# Shaping a minibinder against RuvC

The target was the crossover junction endodeoxyribonuclease RuvC from Planctomycetota, a member of the enzyme family that cleaves Holliday junctions during DNA recombination. Its binding site spanned helix, strand and loop, mixing small nonpolar side chains with charged ones.

Target sequence: MGTQVVTARPGSASCILGIDPGLNTTGYAVISREGPRLCLREAGVIKSRRSDTLPERLREIHVGLSEVFAVHAVDLMALEQLFSHYDRPRTAILMGHARGVICLAAASAGVPVEHYEPTRVKKVMTGNGRAPKSQIQLAVKMQLNLQSVPEPADVADAMAISLCGHYLANNPIDQALA

Starting minibinder, 74 residues: MSDEEEKRRLLAELEELLREAERGDTQEIRIGKRKVQSRLGELDPEFARVLTFHRTTPGFDPKDSARDVLEAAR

Co-folded model of the target and the binder:
């Protein structure tokens, strides 16, 4: 029985949705690969009001993401890992709610989710896992060939997360593969 | 159709969707606006740059990236 090529070209035209989660503000960025280039397709925020009930706020996040999935053929959602902060247990719980509805939206759309720690995103983007936010923002601007640093910061963060996903998907193990 | 003709058609469609949104910014209209803007960004990098402006959810902030795209076209 004939065997096939032992190496597969990593990544093809792929579309990764990067998410910077937050109950108040969730940043998102849709970046697609066109050959060697990465093209920004859409970026923005999904907001919910602190005065609304938790179910209403979660619905706003779900609706916003559902609309993104309806427009773009997303292959992967890159979601920043939740950090546990022992000093802020209520904040951690609320972040868990936001992450839960975000994951539900991806599952409902049939889109797999990859989780990245903030230090990993920083290291992939700059070579330094402790890089300051300004260095991350500059890297985003340069890699997407933008005229200025994207605003608000939640959008820039979502772009970084998506770019991290593209790098890892297309160079998953540089030294290992055959 | 040339890229210039397609851009003009898409800008007219976006303007129409904005008018329809004044009577109710339904999910269908919001998706339509996003699709038109995404296609414009593929045709012209200047529109792609405009699409880096944030989009707000309905009822929270009236600013809409579609207006920024139309302004950039003028």
């Amino acid at each position: 029985m004939g065997t096939q090529v032992v190496t597969a070209r990593p990544g093809s035209a792929s579309c990764i949705l990067g998410i910077d989660p937050g109950l108040n503000t969730t940043g998102y960025a849709v970046i697609s690969r066109e050959g060697p280039r990465l093209c920004l397709r859409e970026a923005g925020v999904i907001k919910s009001r602190r005065s609304d009930t938790l179910p209403e706020r979660l619905r706003e996040i779900h609706v916003g993401l559902s609309e993104v999935f309806a427009v773009h053929a997303v292959d992967l959602m890159a979601l920043e890992q939740l950090f546990s902060h022992y000093d802020r247990p209520r904040t951690a719980i609320l972040m868990g709610h936001a992450r839960g509805v975000i994951c539900l939206a991806a599952a409902s759309a049939g889109v797999p989710v990859e989780h990245y720690e903030p230090t990993r995103v920083k290291k992939v983007m700059t070579g330094n896992g402790r890089a300051p936010k300004s260095q991350i923002q500059l890297a985003v601007k340069m890699q997407l060939n933008l005229q200025s640093v994207p605003e608000p910061a939640d959008v820039a963060d979502a772009m970084a997360i998506s770019l991290c996903g593209h790098y890892l998907a297309n160079n998953p193990i540089d030294q290992a593969l055959a | 159709m040339s890229d210039e003709e397609e851009k003009r058609r898409l800008l007219a469609e976006l303007e129409e969707l904005l008018r329809e949104a004044e009577r109710g910014d339904t999910q269908e209209i919001r998706i339509g606006k996003r699709k038109v803007q995404s296609r414009l960004g593929e045709l012209d990098p200047e529109f792609a740059r405009v699409l880096t402006f944030h989009r707000t959810t309905p009822g929270f902030d009236p600013k809409d990236s579609a207006r920024d795209v139309l302004e950039a076209a003028r």

Every structure and effect described here came from computing and comparing predicted complexes, and none was measured.

At the outset, the binder's second helix supplied most of the interface. Its Ile31 lay against target Glu67, Ala70 and Val71. Binder Gln27 and Arg30 met target Glu67, while binder Arg34 formed salt bridges with target Glu42 and Glu67 and, like binder Lys35, touched target Val71. Binder Glu42 paired with target Arg41, and binder Arg49 rested on target Gln147. Each step mutated the parent sequence, meaning the best binder found up to that point.

## Step 1: F60Y

The thing to know about F60Y was that it left the predicted interaction with the target about the same. Neither phenylalanine nor tyrosine made a steady contact from this binder loop position, so the added hydroxyl apparently found no partner. The pose shifted and binder Arg55 settled against target Glu42, but the parent sequence was retained.

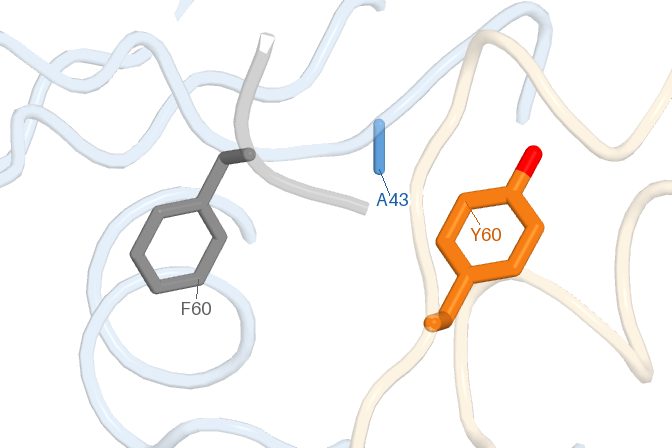
F60Y near target Ala43, with the old binder laid onto the new pose, the old side chain in gray, the new one in orange and the target residue in blue. Here and below, any dashes link polar atoms that lie close in one sampled model; the description keeps to bonds found in a majority of the models.

## Step 2: L51Q/R55Y/T57S

The L51Q/R55Y/T57S change helped predicted binding. All three original residues, in the binder's third helix, had only grazed the target. Gln51 made no steady contact, but Tyr55 lay against target Val45, and Ser57 touched target Lys47 and hydrogen bonded to its backbone. The backbones of binder Thr56 and Gly59 also gained hydrogen bonds to target Val45 and Arg49, respectively.

An aromatic ring plausibly suited the nonpolar valine, although no single mutation could be credited. All three entered the parent sequence.

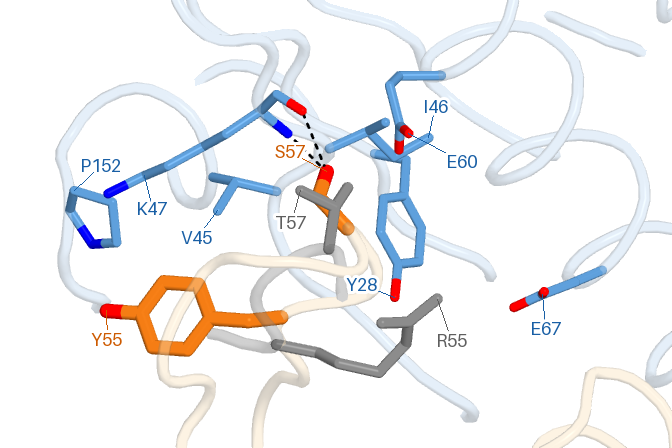
R55Y and T57S among target residues including Val45, Ile46, Lys47 and Glu60.

## Step 3: I31W

Incorporating I31W was predicted to reduce affinity sharply. Binder Ile31 had fitted against target Glu67, Ala70 and Val71, whereas the tryptophan variant could not be placed reliably. The indole ring was probably too large for this close meeting of helices, and isoleucine stayed.

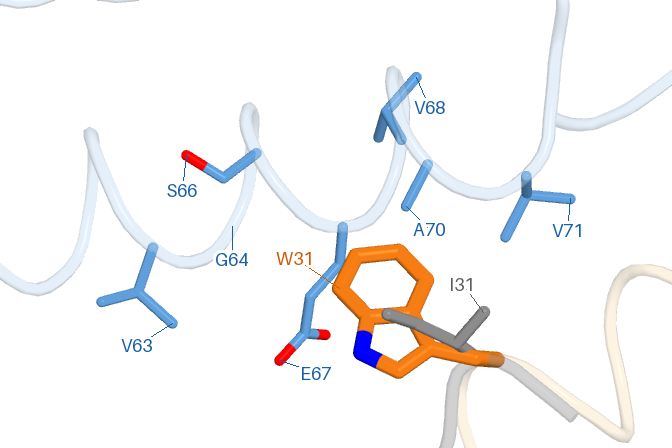
I31W, laid onto the earlier design's pose, beside target residues including Glu67, Ala70 and Val71.

## Step 4: T52F

T52F, applied to this binder, yielded predicted binding about equivalent to that of the parent sequence. In the third helix, Thr52 had rested on target Leu40, while phenylalanine only brushed target Glu42 and Ala43. The backbone hydrogen bond between binder Thr56 and target Val45 also disappeared. The larger side chain seemed to find no useful surface to cover and was not adopted.

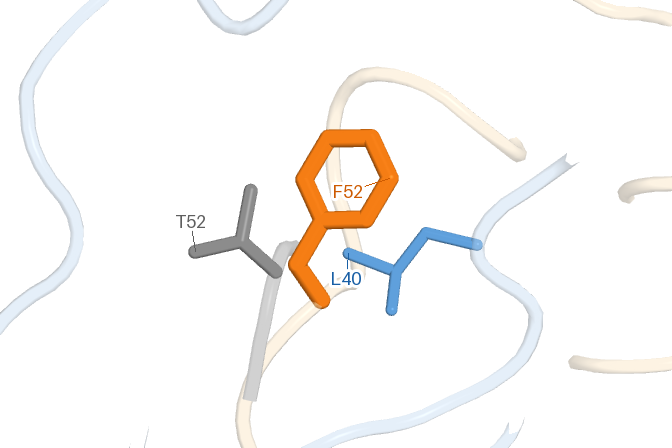
T52F beside target Leu40.

## Step 5: R34H

The main point about R34H was that it greatly weakened the modelled interaction. Binder Arg34 had bridged target Glu42 and Glu67 while leaning on Val71, and with histidine no dependable pose emerged. Being shorter and mostly uncharged at neutral pH, histidine presumably could not engage both carboxylates. Arginine was kept.

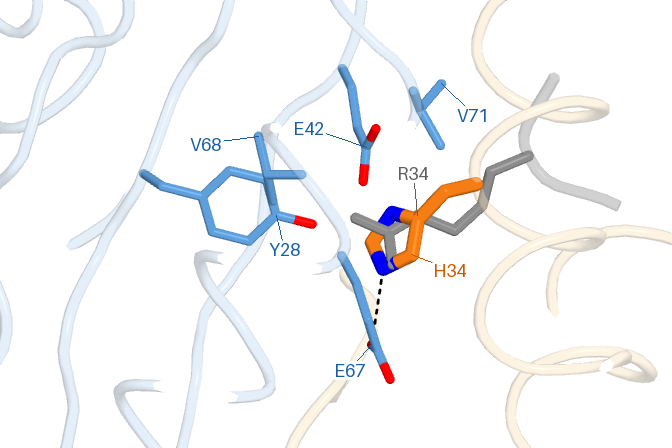
R34H with target Tyr28, Glu42, Glu67, Val68 and Val71.

## Step 6: I31L

The I31L change hurt predicted binding. Leucine preserved the contact with target Glu67 but lost those with Ala70 and Val71, and a new hydrogen bond from binder Arg34 to target Tyr28 did not compensate. Because leucine and isoleucine share a size and differ in branching, the result suggested that this patch selected for shape as well as hydrophobicity. The parent sequence stood.

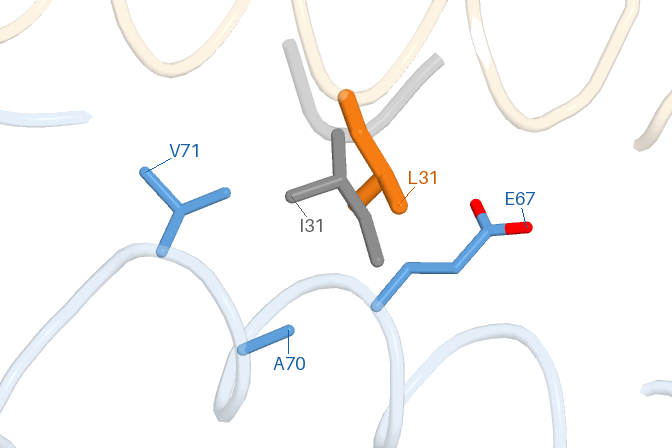
I31L against target Glu67, Ala70 and Val71.

## Step 7: I31K/R34M/E42V

Incorporating I31K/R34M/E42V reduced the expected affinity severely, and the binder's placement became uncertain. Lysine brought a charge to where Ile31 had covered target Ala70 and Val71, while methionine could not reproduce the salt bridges of Arg34. Binder Glu42 had only skimmed target Arg41 in the parent sequence. The first two mutations were thus the likelier causes, but their effects were not separated, and all three were discarded.

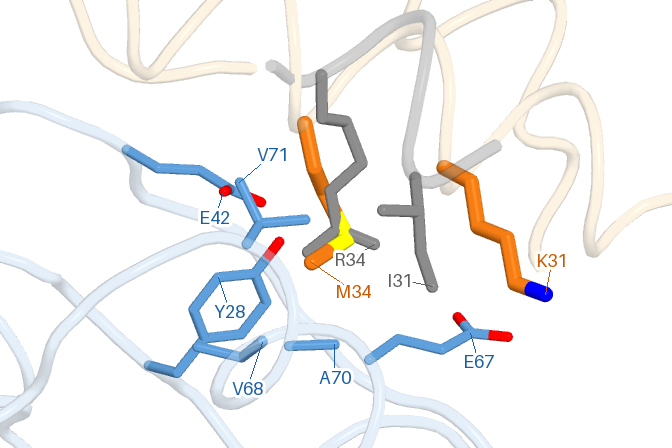
R34M and I31K with target residues including Glu42, Glu67, Ala70 and Val71.

## Step 8: K35Y/G59E/F60D

K35Y/G59E/F60D yielded a far looser binder in the prediction, with no trustworthy pose. Binder Lys35 had touched target Val71. In the binder's loop, the Gly59 backbone had hydrogen bonded to target Arg49, and Phe60 had lain along target Lys47, Ser48 and Arg49.

Acidic residues might have complemented that basic stretch, but they came at the cost of glycine's flexibility and phenylalanine's ring. Added bulk at position 35 was another possible cause, and the set was dropped.

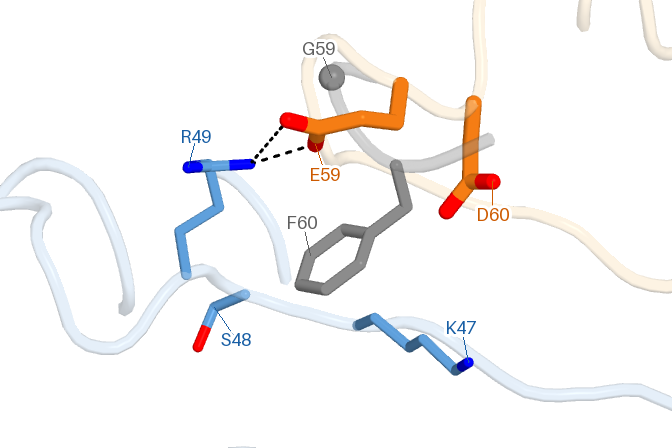
F60D and G59E beside target Lys47, Ser48 and Arg49.

## Step 9: K35I/Y55E/G59Y

What mattered about K35I/Y55E/G59Y was that it greatly weakened the computed interaction. The original residues had contacted target Val71, Val45 and Arg49, respectively, and the variant had no reliable pose for comparison. Glutamate was probably a poor replacement for a ring resting on valine, although branching at position 35 or the loss of glycine could also have contributed. None was kept.

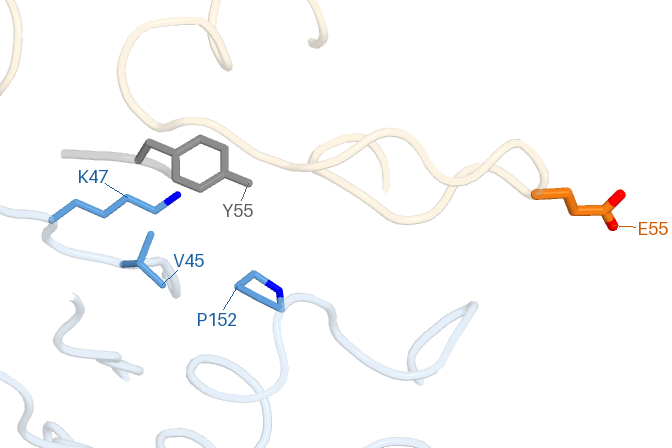
Y55E, laid onto the earlier design's pose, with target Val45, Lys47 and Pro152.

## Step 10: D64E

The D64E change helped predicted binding and joined the parent sequence. Neither aspartate nor glutamate made steady contact from this position in the binder's fourth helix, so local contacts did not explain the gain.

The pose shifted, however. Binder Thr56, Ser57 and Gly59 gave up their hydrogen bonds to target Val45, Lys47 and Arg49, and binder Tyr55 moved onto target Leu40, Arg41 and Glu42. In this arrangement, binder Thr56 sat against target Leu146 and Pro150 and shared a backbone hydrogen bond with target Glu151.

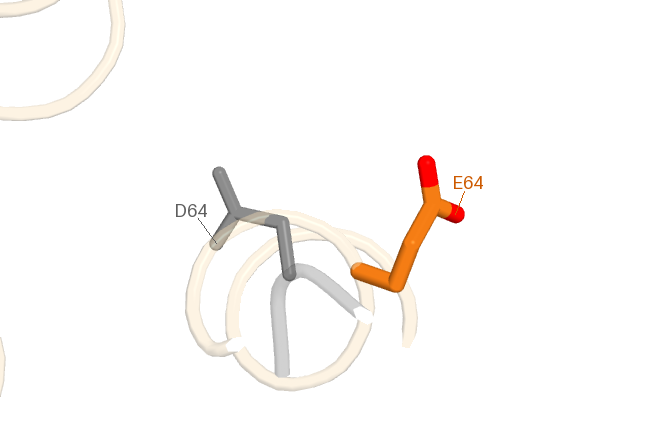
D64E, with the old binder laid onto the new pose and no target residue near enough to draw.

## Step 11: Q27N/Y55R/T56V

Incorporating Q27N/Y55R/T56V cut the predicted affinity steeply and left the pose unresolved. Binder Gln27 had hydrogen bonded to target Glu67, which the shorter asparagine might not have reached. Arginine removed the ring lying across target Leu40, Arg41 and Glu42, and valine removed the threonine hydroxyl near target Leu146 and Pro150. The loss could not be assigned to any one mutation, and the parent sequence remained.

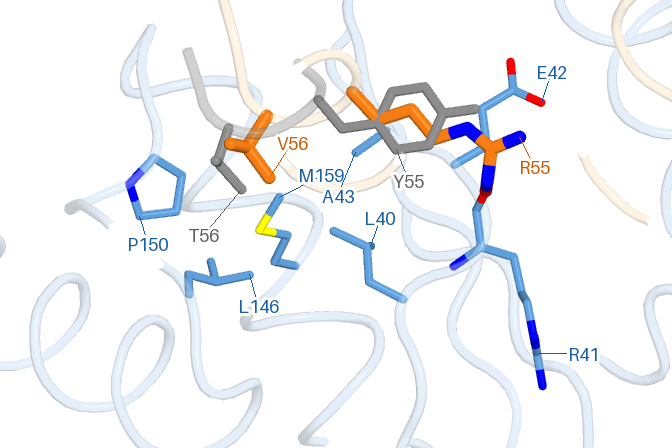
Y55R and T56V with target residues including Leu40, Arg41, Glu42, Leu146 and Pro150.

## Step 12: K35Y

K35Y, applied alone, yielded a much looser predicted binder. Binder Lys35 had leaned on target Val71, but the tyrosine variant found no convincing placement and was set aside. A slender, flexible chain probably fitted where a rigid ring could not, and its charge may also have mattered. This mutation might therefore have sufficed for the loss in step 8, although the parent sequence had since changed.

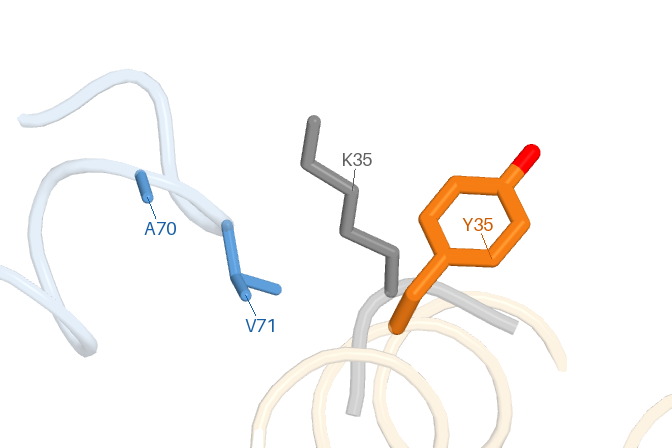
K35Y beside target Ala70 and Val71.

## Step 13: Y55I

The thing to know about Y55I was that it weakened the predicted interaction substantially. Tyrosine had spanned target Leu40, Arg41 and Glu42, whereas isoleucine reached only Ala43. The pose shifted and binder Pro58 left target Glu151. New contacts from binder Arg30 to target Glu67 and from binder Arg34 to target Tyr28 did not offset the loss. Hydrophobicity alone thus seemed insufficient on this strand, and the broad tyrosine ring was retained.

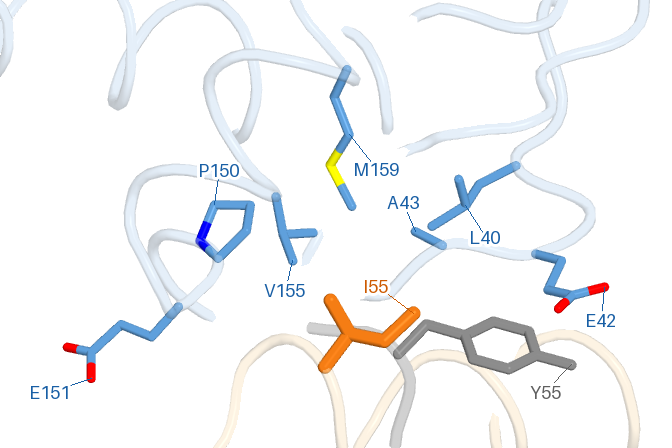
Y55I among target residues including Leu40, Glu42, Ala43 and Met159.

## Step 14: Q37L

The Q37L change helped modelled binding and was carried forward. Neither residue touched the target steadily, but binder Tyr55 gained a hydrogen bond to the backbone of target Arg41 and a contact with Ala43. Leucine favors helical structure and may have steadied the binder's second helix, though the contacts did not establish such a link.

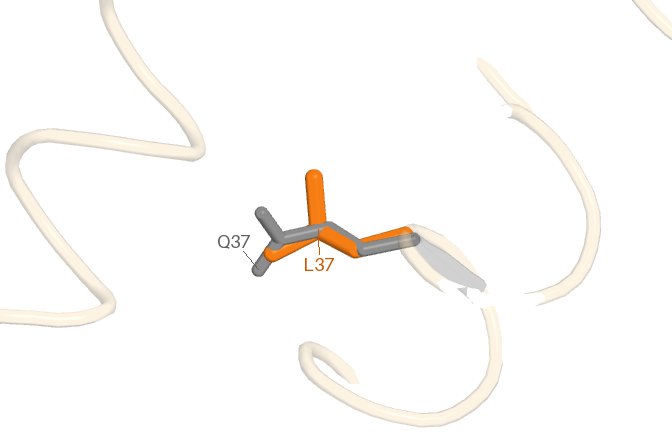
Q37L, with no target residue close enough to show.

## Step 15: Q27R/K35R/T56Y

Incorporating Q27R/K35R/T56Y was predicted to reduce affinity greatly. Arg27 still touched target Glu67 but hydrogen bonded to Ser66 instead, and Arg35 stayed on target Val71 while adding a hydrogen bond to the backbone of Ala70. Tyr56, however, lost threonine's contacts with target Leu146, Pro150 and Glu151.

As the pose shifted, binder Arg34 pressed against target Glu42, but binder Tyr55 parted from target Arg41 and binder Pro58 from target Glu151. Excess bulk at position 56 was a plausible cause, though untested alone. The variant was not kept.

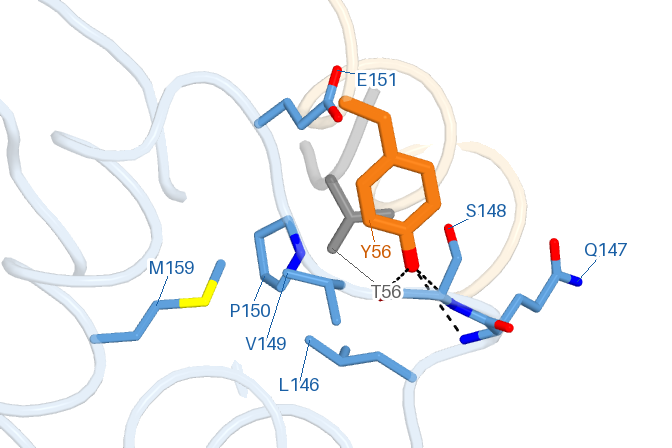
T56Y beside target residues Leu146 through Glu151 and Met159.

## Step 16: K63M

K63M, applied to this binder, yielded far looser predicted binding. Neither side chain made steady contact from the fourth helix, and binder Arg34 even gained a hydrogen bond to target Tyr28 and packing against target Glu42. The contacts did not account for the loss, and the parent sequence was unchanged.

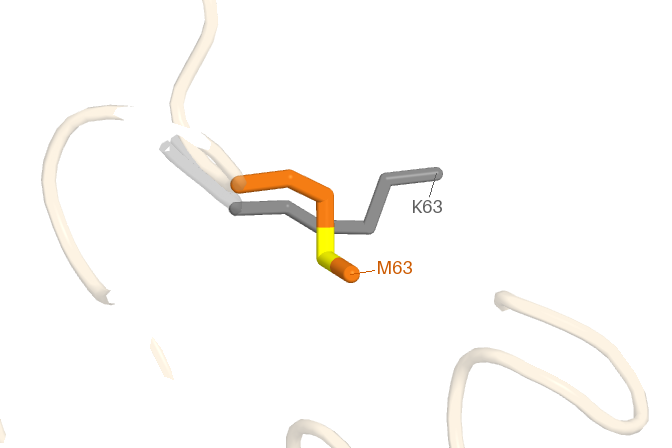
K63M, with no target residue within drawing distance.

## Step 17: K33L/P58K/K63M

The main point about K33L/P58K/K63M was that it strengthened the predicted interaction, and all three mutations were adopted. Binder positions 33 and 63 had no steady contact before or after, and Lys58 gave up proline's contact with target Glu151. Elsewhere, binder Glu42 formed a salt bridge with target Arg41, and binder Phe60 settled on target Glu42.

Leucine in the second helix or the removal of proline from the third may have adjusted the scaffold. Since K63M alone had been strongly unfavorable, its companions apparently outweighed or altered its effect.

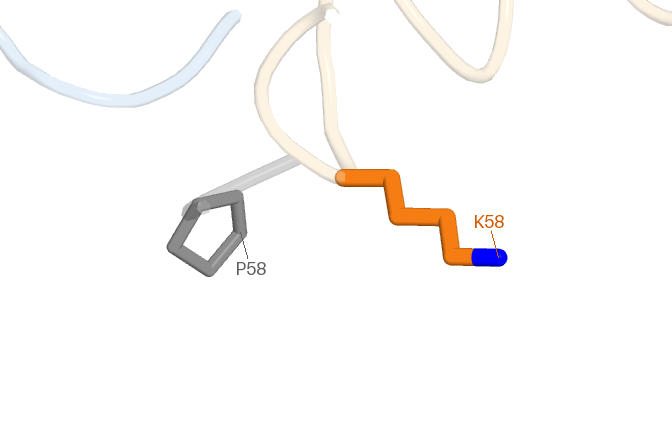
P58K, with the old binder laid onto the new pose and no target residue near enough to appear.

## The final design

The best design came from step 17 and carried K33L/Q37L/L51Q/R55Y/T57S/P58K/K63M/D64E. Its predicted binding was far better than that of the starting sequence, and its interface was modelled with confidence.

Final sequence: MSDEEEKRRLLAELEELLREAERGDTQEIRIGLRKVLSRLGELDPEFARVQTFHYTSKGFDPMESARDVLEAAR

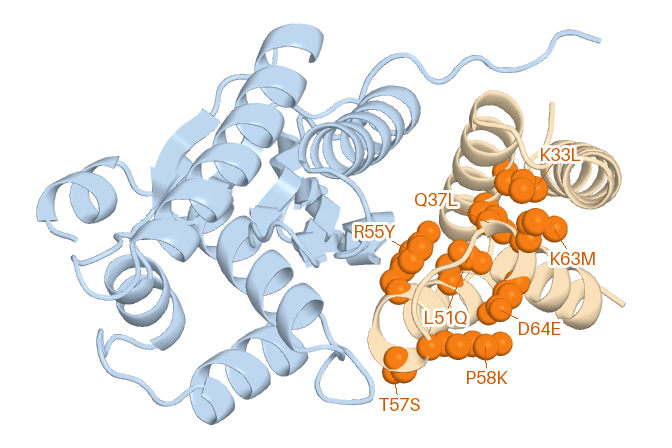
The whole final complex, with the target in pale blue, the binder in pale orange and the side chains that differ from the start as orange spheres.

## What the target favored

On the binder's second helix, the predictions favored isoleucine at position 31, fitted against target Glu67, Ala70 and Val71, and a long, positive arginine at 34, reaching target Tyr28, Glu42 and Glu67. A flexible lysine suited position 35 beside target Val71. Binder Gln27 and Arg30 added polar contacts with target Glu67, and binder Glu42 paired with target Arg41, although these were never tested singly.

On the third helix, the predictions favored tyrosine at 55, covering the target strand from Leu40 to Ala43 and hydrogen bonding to its backbone. A compact threonine at 56 appeared to suit target Leu146, Pro150 and Met159 while pairing with the backbone of Glu151. In the following loop, binder Phe60 offered a ring to target Glu42.

The predictions argued against extra bulk or altered branching at binder position 31, a shorter, neutral residue at 34, an aromatic ring at 35, loss of the ring at 55 and, less certainly, a large residue at 56. Positions without steady target contact, including 37, 63 and 64, also moved predicted binding, so they needed to be judged in the context of the whole sequence.